Researcher: The target is a DUF374 domain-containing protein from Desulfovibrionaceae: MPLPIPLISSTLYHLYKVWCRTLRFEEIGREKLDELWDAGTPMVTCLWHDELFPLMHVRRNLQIIAVVSQSSDGEILAQVLEKLGLLTSRGSSSRGGVKALLRVARTMKKSHYLGCITVDGPRGPRHVAKEGAVFLAHRSNAKMVPIRIGMSNSYVFQKAWDKFQVPLPFSKIKIVFGEPYDLAEGELGNEYLENERLRLEDKLKALL

The starting minibinder is: SIEEQAEKALEFMAEEGMSKVDWKAANKILADEYRDMGTPESIRMAQAILDNADAILEVIDRQ

Computed backbone of the complex, before any changes:
Amino acid sequence: MPLPIPLISSTLYHLYKVWCRTLRFEEIGREKLDELWDAGTPMVTCLWHDELFPLMHVRRNLQIIAVVSQSSDGEILAQVLEKLGLLTSRGSSSRGGVKALLRVARTMKKSHYLGCITVDGPRGPRHVAKEGAVFLAHRSNAKMVPIRIGMSNSYVFQKAWDKFQVPLPFSKIKIVFGEPYDLAEGELGNEYLENERLRLEDKLKALL
Amino acid sequence: SIEEQAEKALEFMAEEGMSKVDWKAANKILADEYRDMGTPESIRMAQAILDNADAILEVIDRQ
Repeated sequence: MPLPIPLISSTLYHLYKVWCRTLRFEEIGREKLDELWDAGTPMVTCLWHDELFPLMHVRRNLQIIAVVSQSSDGEILAQVLEKLGLLTSRGSSSRGGVKALLRVARTMKKSHYLGCITVDGPRGPRHVAKEGAVFLAHRSNAKMVPIRIGMSNSYVFQKAWDKFQVPLPFSKIKIVFGEPYDLAEGELGNEYLENERLRLEDKLKALL
Repeated sequence: SIEEQAEKALEFMAEEGMSKVDWKAANKILADEYRDMGTPESIRMAQAILDNADAILEVIDRQ
């Protein structure tokens, strides 16, 4: 008999909280993000999909809205994130990714929420930044904030497209916040999108 | 019909505050989602999305 999704999500939420309390965190460069947050500046944080596990530590004092894929695994993830205090935005089908981005942009305009997106998701290729983050930040008049997360010891799902990392208990987690930056001025044409996604990708790669 | 689709596209763009360039970018991102699935069917759908978006913009521009 399969477990109900709400029970699965509640169990994972509690396990996640306990797991994260065993981790030792070091943050580098968070001060500028906190300054901009306190000033009400719209921001989109940009991460690689495989580094997402410690997201709760990034959240701490922030209100975050995250883009989550439309799947049964995504529903469980969305419920866990919501229990952790994040708002999620999901598409209605495999075709729903753009609607999810538009909902994030609307939420950021109405309320002080930090947008959060894994820029190589949901299907990769691994560590290739896609145009969705640029679209979201452009729509929101938001600064881009690249974030990298290093784990001293982790289990790696080698067969997953992203080689997702789960840090072992009691390991060290290094969270590096990149300098917040503005997109170039311009319209969302093909060349603009390509240039800005490559700029984001280069910044993510350079942080670690 | 393409004209009905163009009317709906204009309504959507008005609701979302999107320019034609923004709307075209949104359709490119959607098409890329399909292309990334990697099947011949999803690649054909990606191209169909782009072709339909161009056709819609041609109808809109004729007004």

Where do they meet?

Modeller: Binder helix 2 lies across the target's hydrophobic Val98, Phe135 and Leu188, while helix 1 reaches Leu102. Charged target residues border this patch, including Arg106, Lys130, Glu131 and Arg139. The binder has 63 residues, so higher numbers always belong to the target. All structures and effects here are computed, not measured.

Researcher: Would you expect I29L with N52Q to help the binder engage?

Modeller: Yes, it should help, and this mutant becomes the incumbent. Binder Ile29 rests against target Val98, Glu131 and Phe135; leucine keeps the two hydrophobic partners. Its shape may suit them better, and position 52 makes no steady contact, but neither substitution is tested alone.

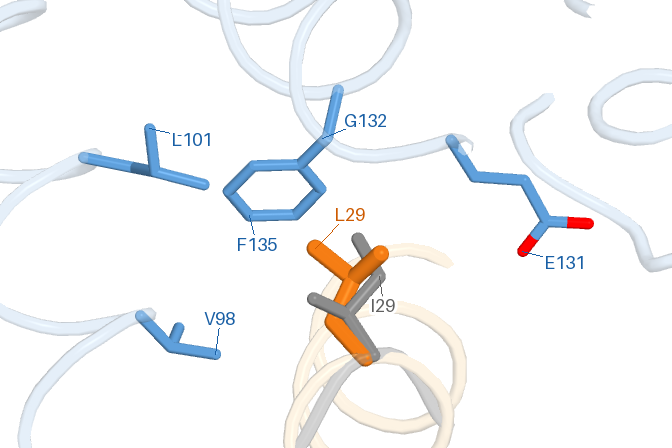
I29L beside target Val98, Glu131 and Phe135, with the old side chain gray, the new one orange and target residues blue. Here and below, any dashes link polar atoms that lie close in one sampled model; only those that persist from model to model count as bonds in the text.

Researcher: What happens to affinity with A25I and D36Y?

Modeller: Predicted affinity falls sharply. Binder Ile25 reaches beyond Phe135 and Leu188 to Gly189 and Leu193, but its neighbours lose contacts with Glu187, Phe135 and Val98, as though the bulk props the helix away. Tyr36 also trades aspartate's salt bridge to Lys130 for simple packing.

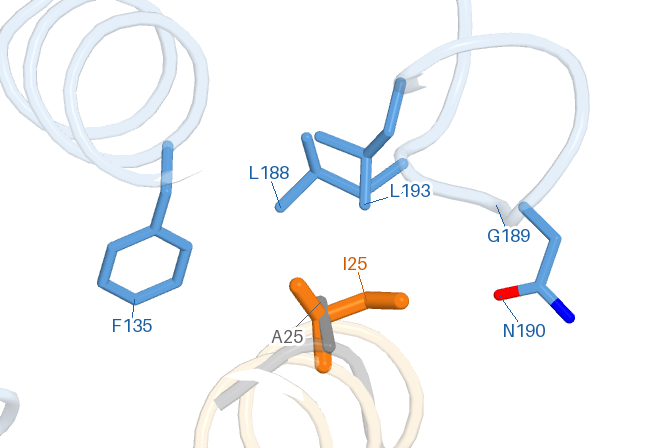
A25I beside target Phe135, Leu188 and Leu193.

Researcher: Tell me if L30I, E33A and I49T compromise binding.

Modeller: They don't; they are predicted to strengthen it, and all three join the incumbent. Binder Ile30 adds Ser94 and Val98 to leucine's contact with Arg95. Ala33 settles against Ser94, replacing a glutamate that only grazes the target, and Thr49 brushes Arg95. Closer packing may explain the gain, though no single substitution can claim it.

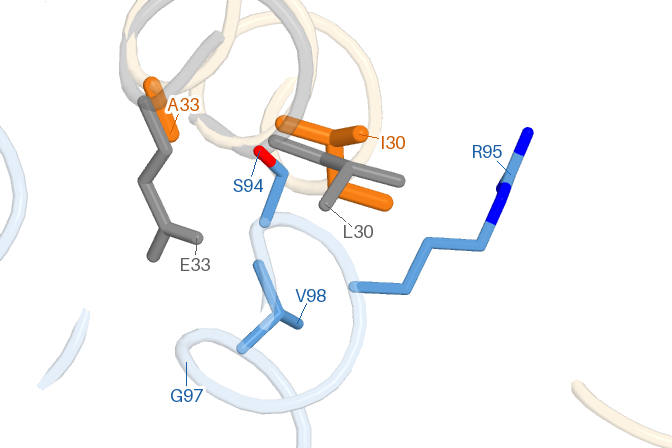
L30I and E33A beside target Ser94, Arg95 and Val98.

Researcher: Is the mutant with A33Y and D36Q better, worse or the same as the incumbent?

Modeller: Worse, by prediction. Binder Tyr33 only skims Ser94 and Pro122, perhaps being too large for alanine's place against Ser94. Gln36 hydrogen-bonds to Lys130 but gives up the charge pairing.

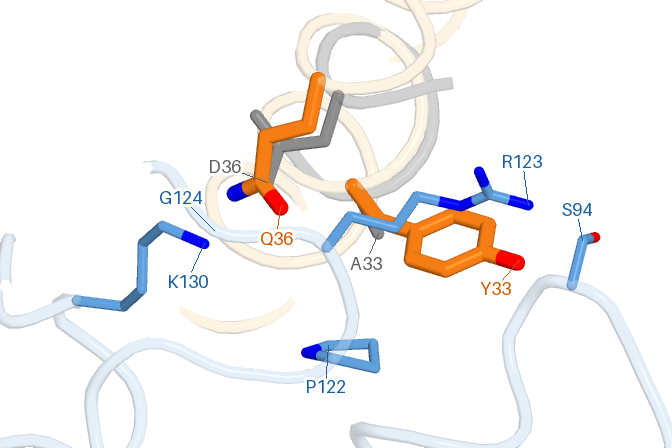
A33Y and D36Q beside target Ser94, Pro122 and Lys130.

Researcher: Should E16G with A26E help engagement?

Modeller: No, it should hinder it badly. Binder Glu16 normally touches Leu102, pairs with Arg106 and makes a backbone hydrogen bond to Arg139, while Ala26 sits against Phe135. The mutant cannot be placed reliably. Plausibly, glycine costs the salt bridge and loosens the helix, while glutamate crowds an aromatic surface with charge.

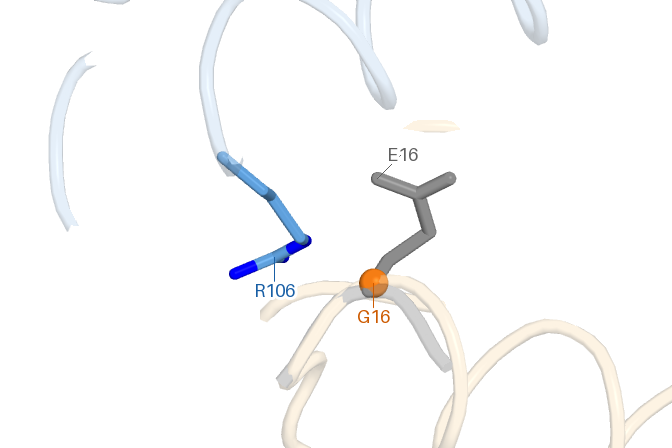
E16G near target Arg106, with the old binder overlaid on the new pose.

Researcher: How does affinity respond to L29A and Q52Y?

Modeller: It is predicted to drop steeply, with no dependable bound arrangement. In the incumbent, Leu29 nestles among Val98, Glu131, Gly132 and Phe135, whereas Gln52 hardly reaches Arg95. Alanine probably leaves a central cavity, though the tyrosine may contribute.

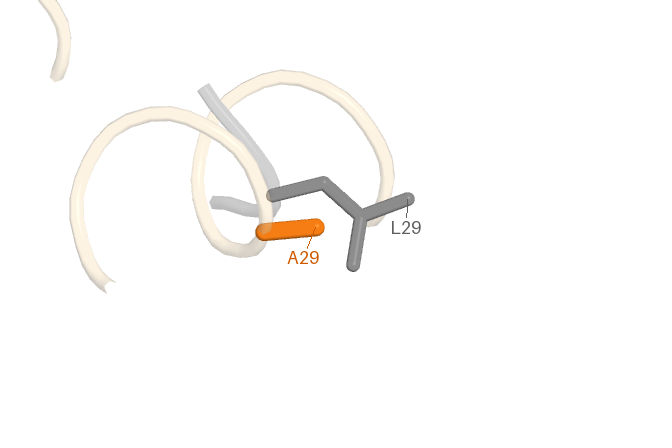
L29A, with the old binder overlaid on the new pose.

Researcher: Tell me whether V21Q, K28T and D32N compromise binding.

Modeller: Yes, modelled binding weakens. Binder Gln21 keeps valine's contacts and hydrogen-bonds to the Leu188 backbone, Thr28 bonds to Asn190, and Asn32 replaces a like-charge encounter with a hydrogen bond to Glu131. However, Lys28's salt bridge to Glu131 disappears, as does Leu29's contact with Gly132. The new bonds apparently fail to compensate.

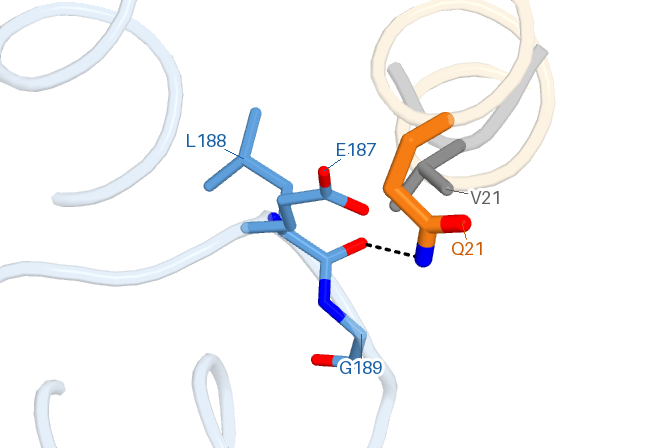
V21Q beside target Glu187, Leu188 and Gly189.

Researcher: How does the mutant with D22E, N27M and Y34L compare with the incumbent?

Modeller: It is predicted to be worse. Binder Glu22 preserves the salt bridge to Arg139 and adds Leu188, and Met18 gains Leu102. Meanwhile, Met27 loses a faint touch on Arg95, and Leu34 scarcely reaches Ser94, which tyrosine leans on. Losing that ring may matter, but these mixed contacts don't settle the cause.

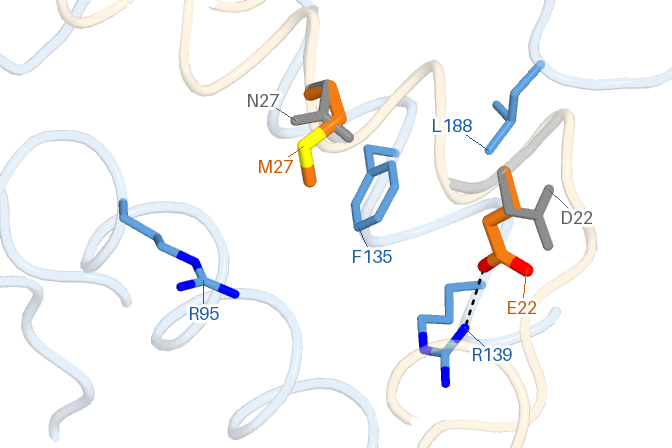
D22E and N27M beside target Arg95, Arg139 and Leu188.

Researcher: Would you expect Y34V with D36S to help?

Modeller: No, it should greatly hinder engagement. Binder Val34 only grazes Ser94, and Ala33 loses it too. Ser36 hydrogen-bonds to Arg123 in place of the Lys130 salt bridge. Although Ala26 gains Val98, the shorter side chains seem to loosen this end of the helix.

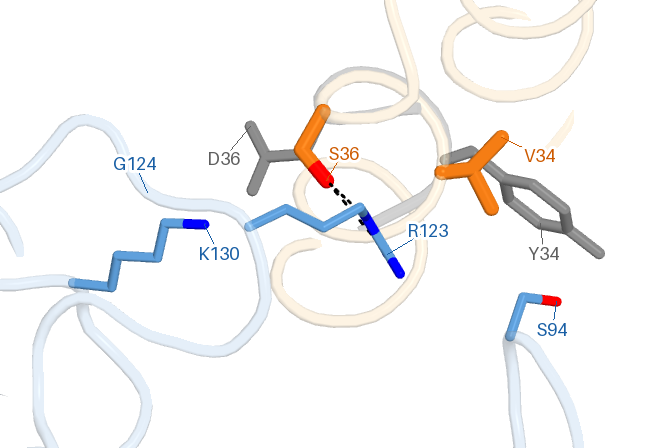
Y34V and D36S beside target Ser94, Arg123 and Lys130.

Researcher: What happens to affinity with A25G, K28M and Y34F?

Modeller: Computed affinity falls a long way, and the binder's placement becomes uncertain. Glycine removes the methyl group facing Phe135 and Leu188, methionine cannot replace lysine's charge at Glu131, and the ring beside Ser94 loses its hydroxyl. Any of these could contribute.

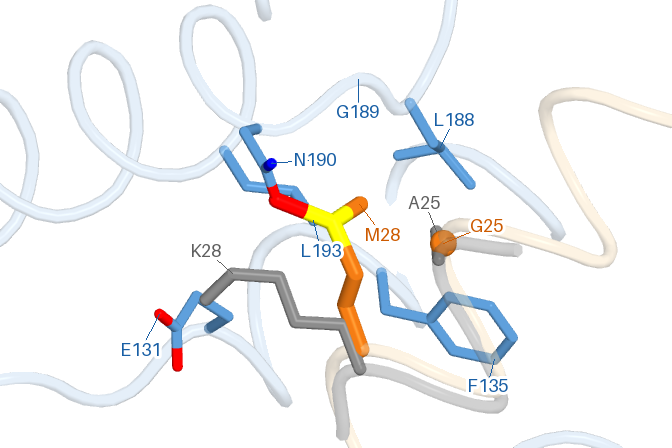
A25G and K28M beside target Glu131, Phe135 and Leu188.

Researcher: Tell me if D36F with M37H compromises binding.

Modeller: Yes, binding is expected to suffer. Binder Phe36 lies against Pro125 and Lys130, and His37 meets Arg123 more fully than methionine does. The salt bridge is gone, however, suggesting that extra packing is a poor exchange for a charge opposite Lys130.

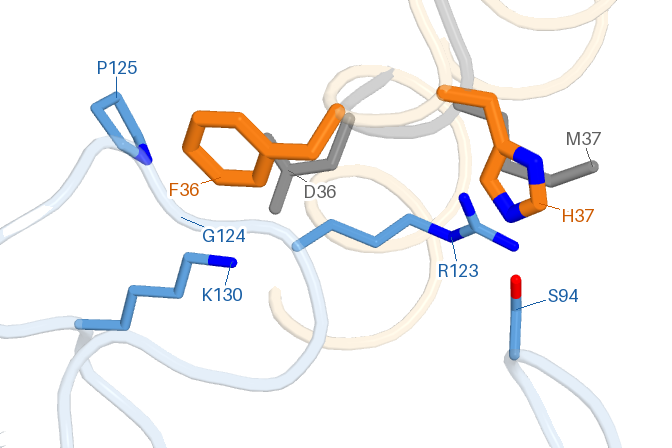
D36F and M37H beside target Arg123, Pro125 and Lys130.

Researcher: Is M18W with D32R better, worse or the same?

Modeller: Far worse in the prediction, with no trustworthy pose. Binder Met18 lightly touches Phe135 and Arg139, and Asp32 sits near the like-charged Glu131. Arginine could relieve that repulsion, but it might also repel nearby Lys130, or tryptophan might not fit the loop. The contacts cannot decide this.

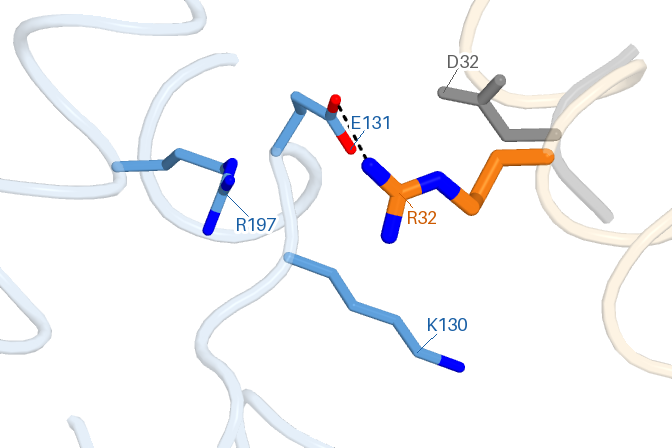
D32R beside target Lys130, Glu131 and Arg197.

Researcher: Would I30Q with A33E help the binder engage?

Modeller: No, predicted engagement seems unaffected, so the incumbent stays. Binder Gln30 keeps Arg95 but loses Ser94 and Val98, while Glu33 leaves Ser94 and skims Gly97, Val98 and Arg123. The contacts don't explain this tolerance, which cautions against treating Ile30 or Ala33 as essential.

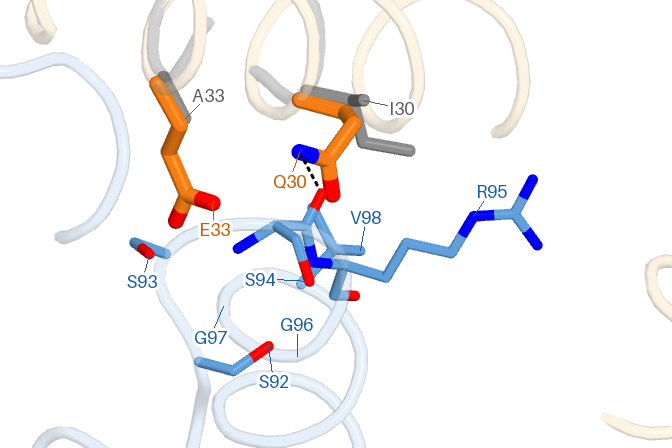
I30Q and A33E beside target Ser94, Arg95, Gly97 and Val98.

Researcher: What do A25I and L29M do to affinity?

Modeller: Modelled affinity drops heavily. Binder Ile25 again extends to Gly189 and Leu193, and Ala26 again loses Phe135. Met29 retains Val98 and Phe135 but not Glu131 or Gly132. The repetition suggests crowding at position 25, although isoleucine never appears there as a lone substitution.

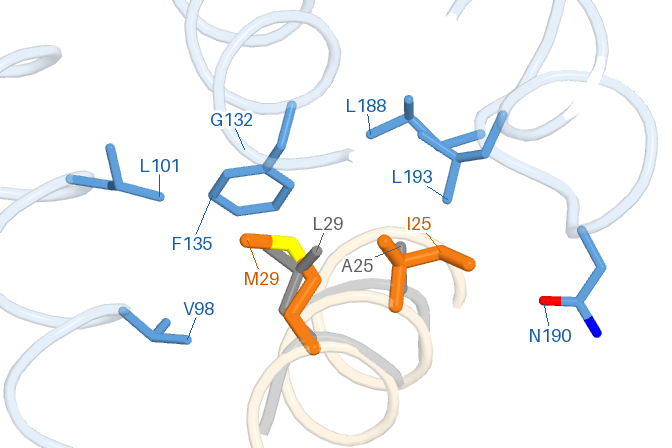
A25I and L29M beside target Val98, Phe135 and Leu188.

Researcher: Tell me whether F12Y with V21A compromises binding.

Modeller: No, predicted binding is about the same, and the incumbent is kept. Binder Tyr12 touches Leu102 more lightly than phenylalanine does, and Ala21 keeps Glu187 while losing Leu188. These contacts appear forgiving.

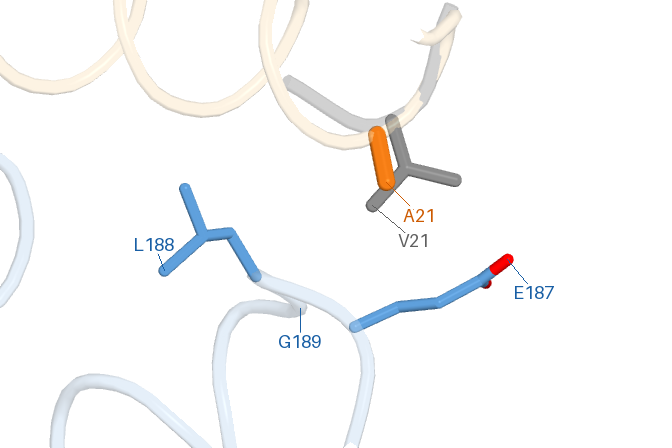
V21A beside target Glu187, Leu188 and Gly189.

Researcher: Which design is best overall?

Modeller: The one carrying I29L, L30I, E33A, I49T and N52Q. It is predicted to bind far better than the start, with a confidently modelled interface: SIEEQAEKALEFMAEEGMSKVDWKAANKLIADAYRDMGTPESIRMAQATLDQADAILEVIDRQ

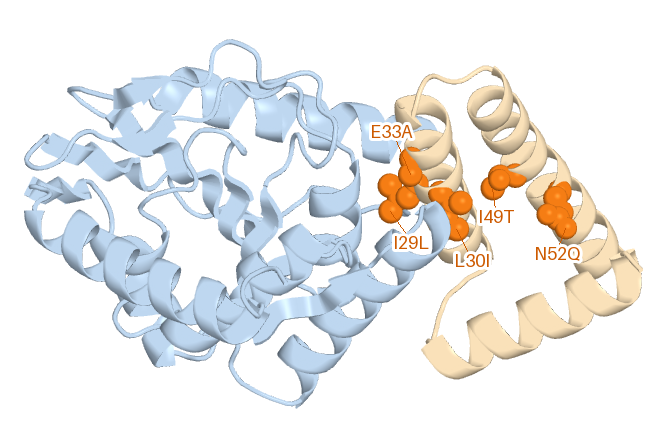
The final complex, with the target pale blue, the binder pale orange and side chains that differ from the start as orange spheres.

Researcher: What does this target want from a binder?

Modeller: The predictions favor a close-fitting hydrophobic face on helix 2: leucine at 29 against target Val98 and Phe135, with alanines at 25 and 26 against Phe135. Around it, they favor complementary charges, pairing binder Glu16 with Arg106, Asp22 with Arg139, Lys28 with Glu131 and Asp36 with Lys130. Tyr34 beside Ser94 also seems worth keeping, while positions 12, 21, 30 and 33 allow some variation.

Because substitutions come in groups, these preferences are inferences. They argue against bulk or glycine at 25, charge at 26, a small residue at 29, a large ring at 33, and trading salt bridges for neutral contacts.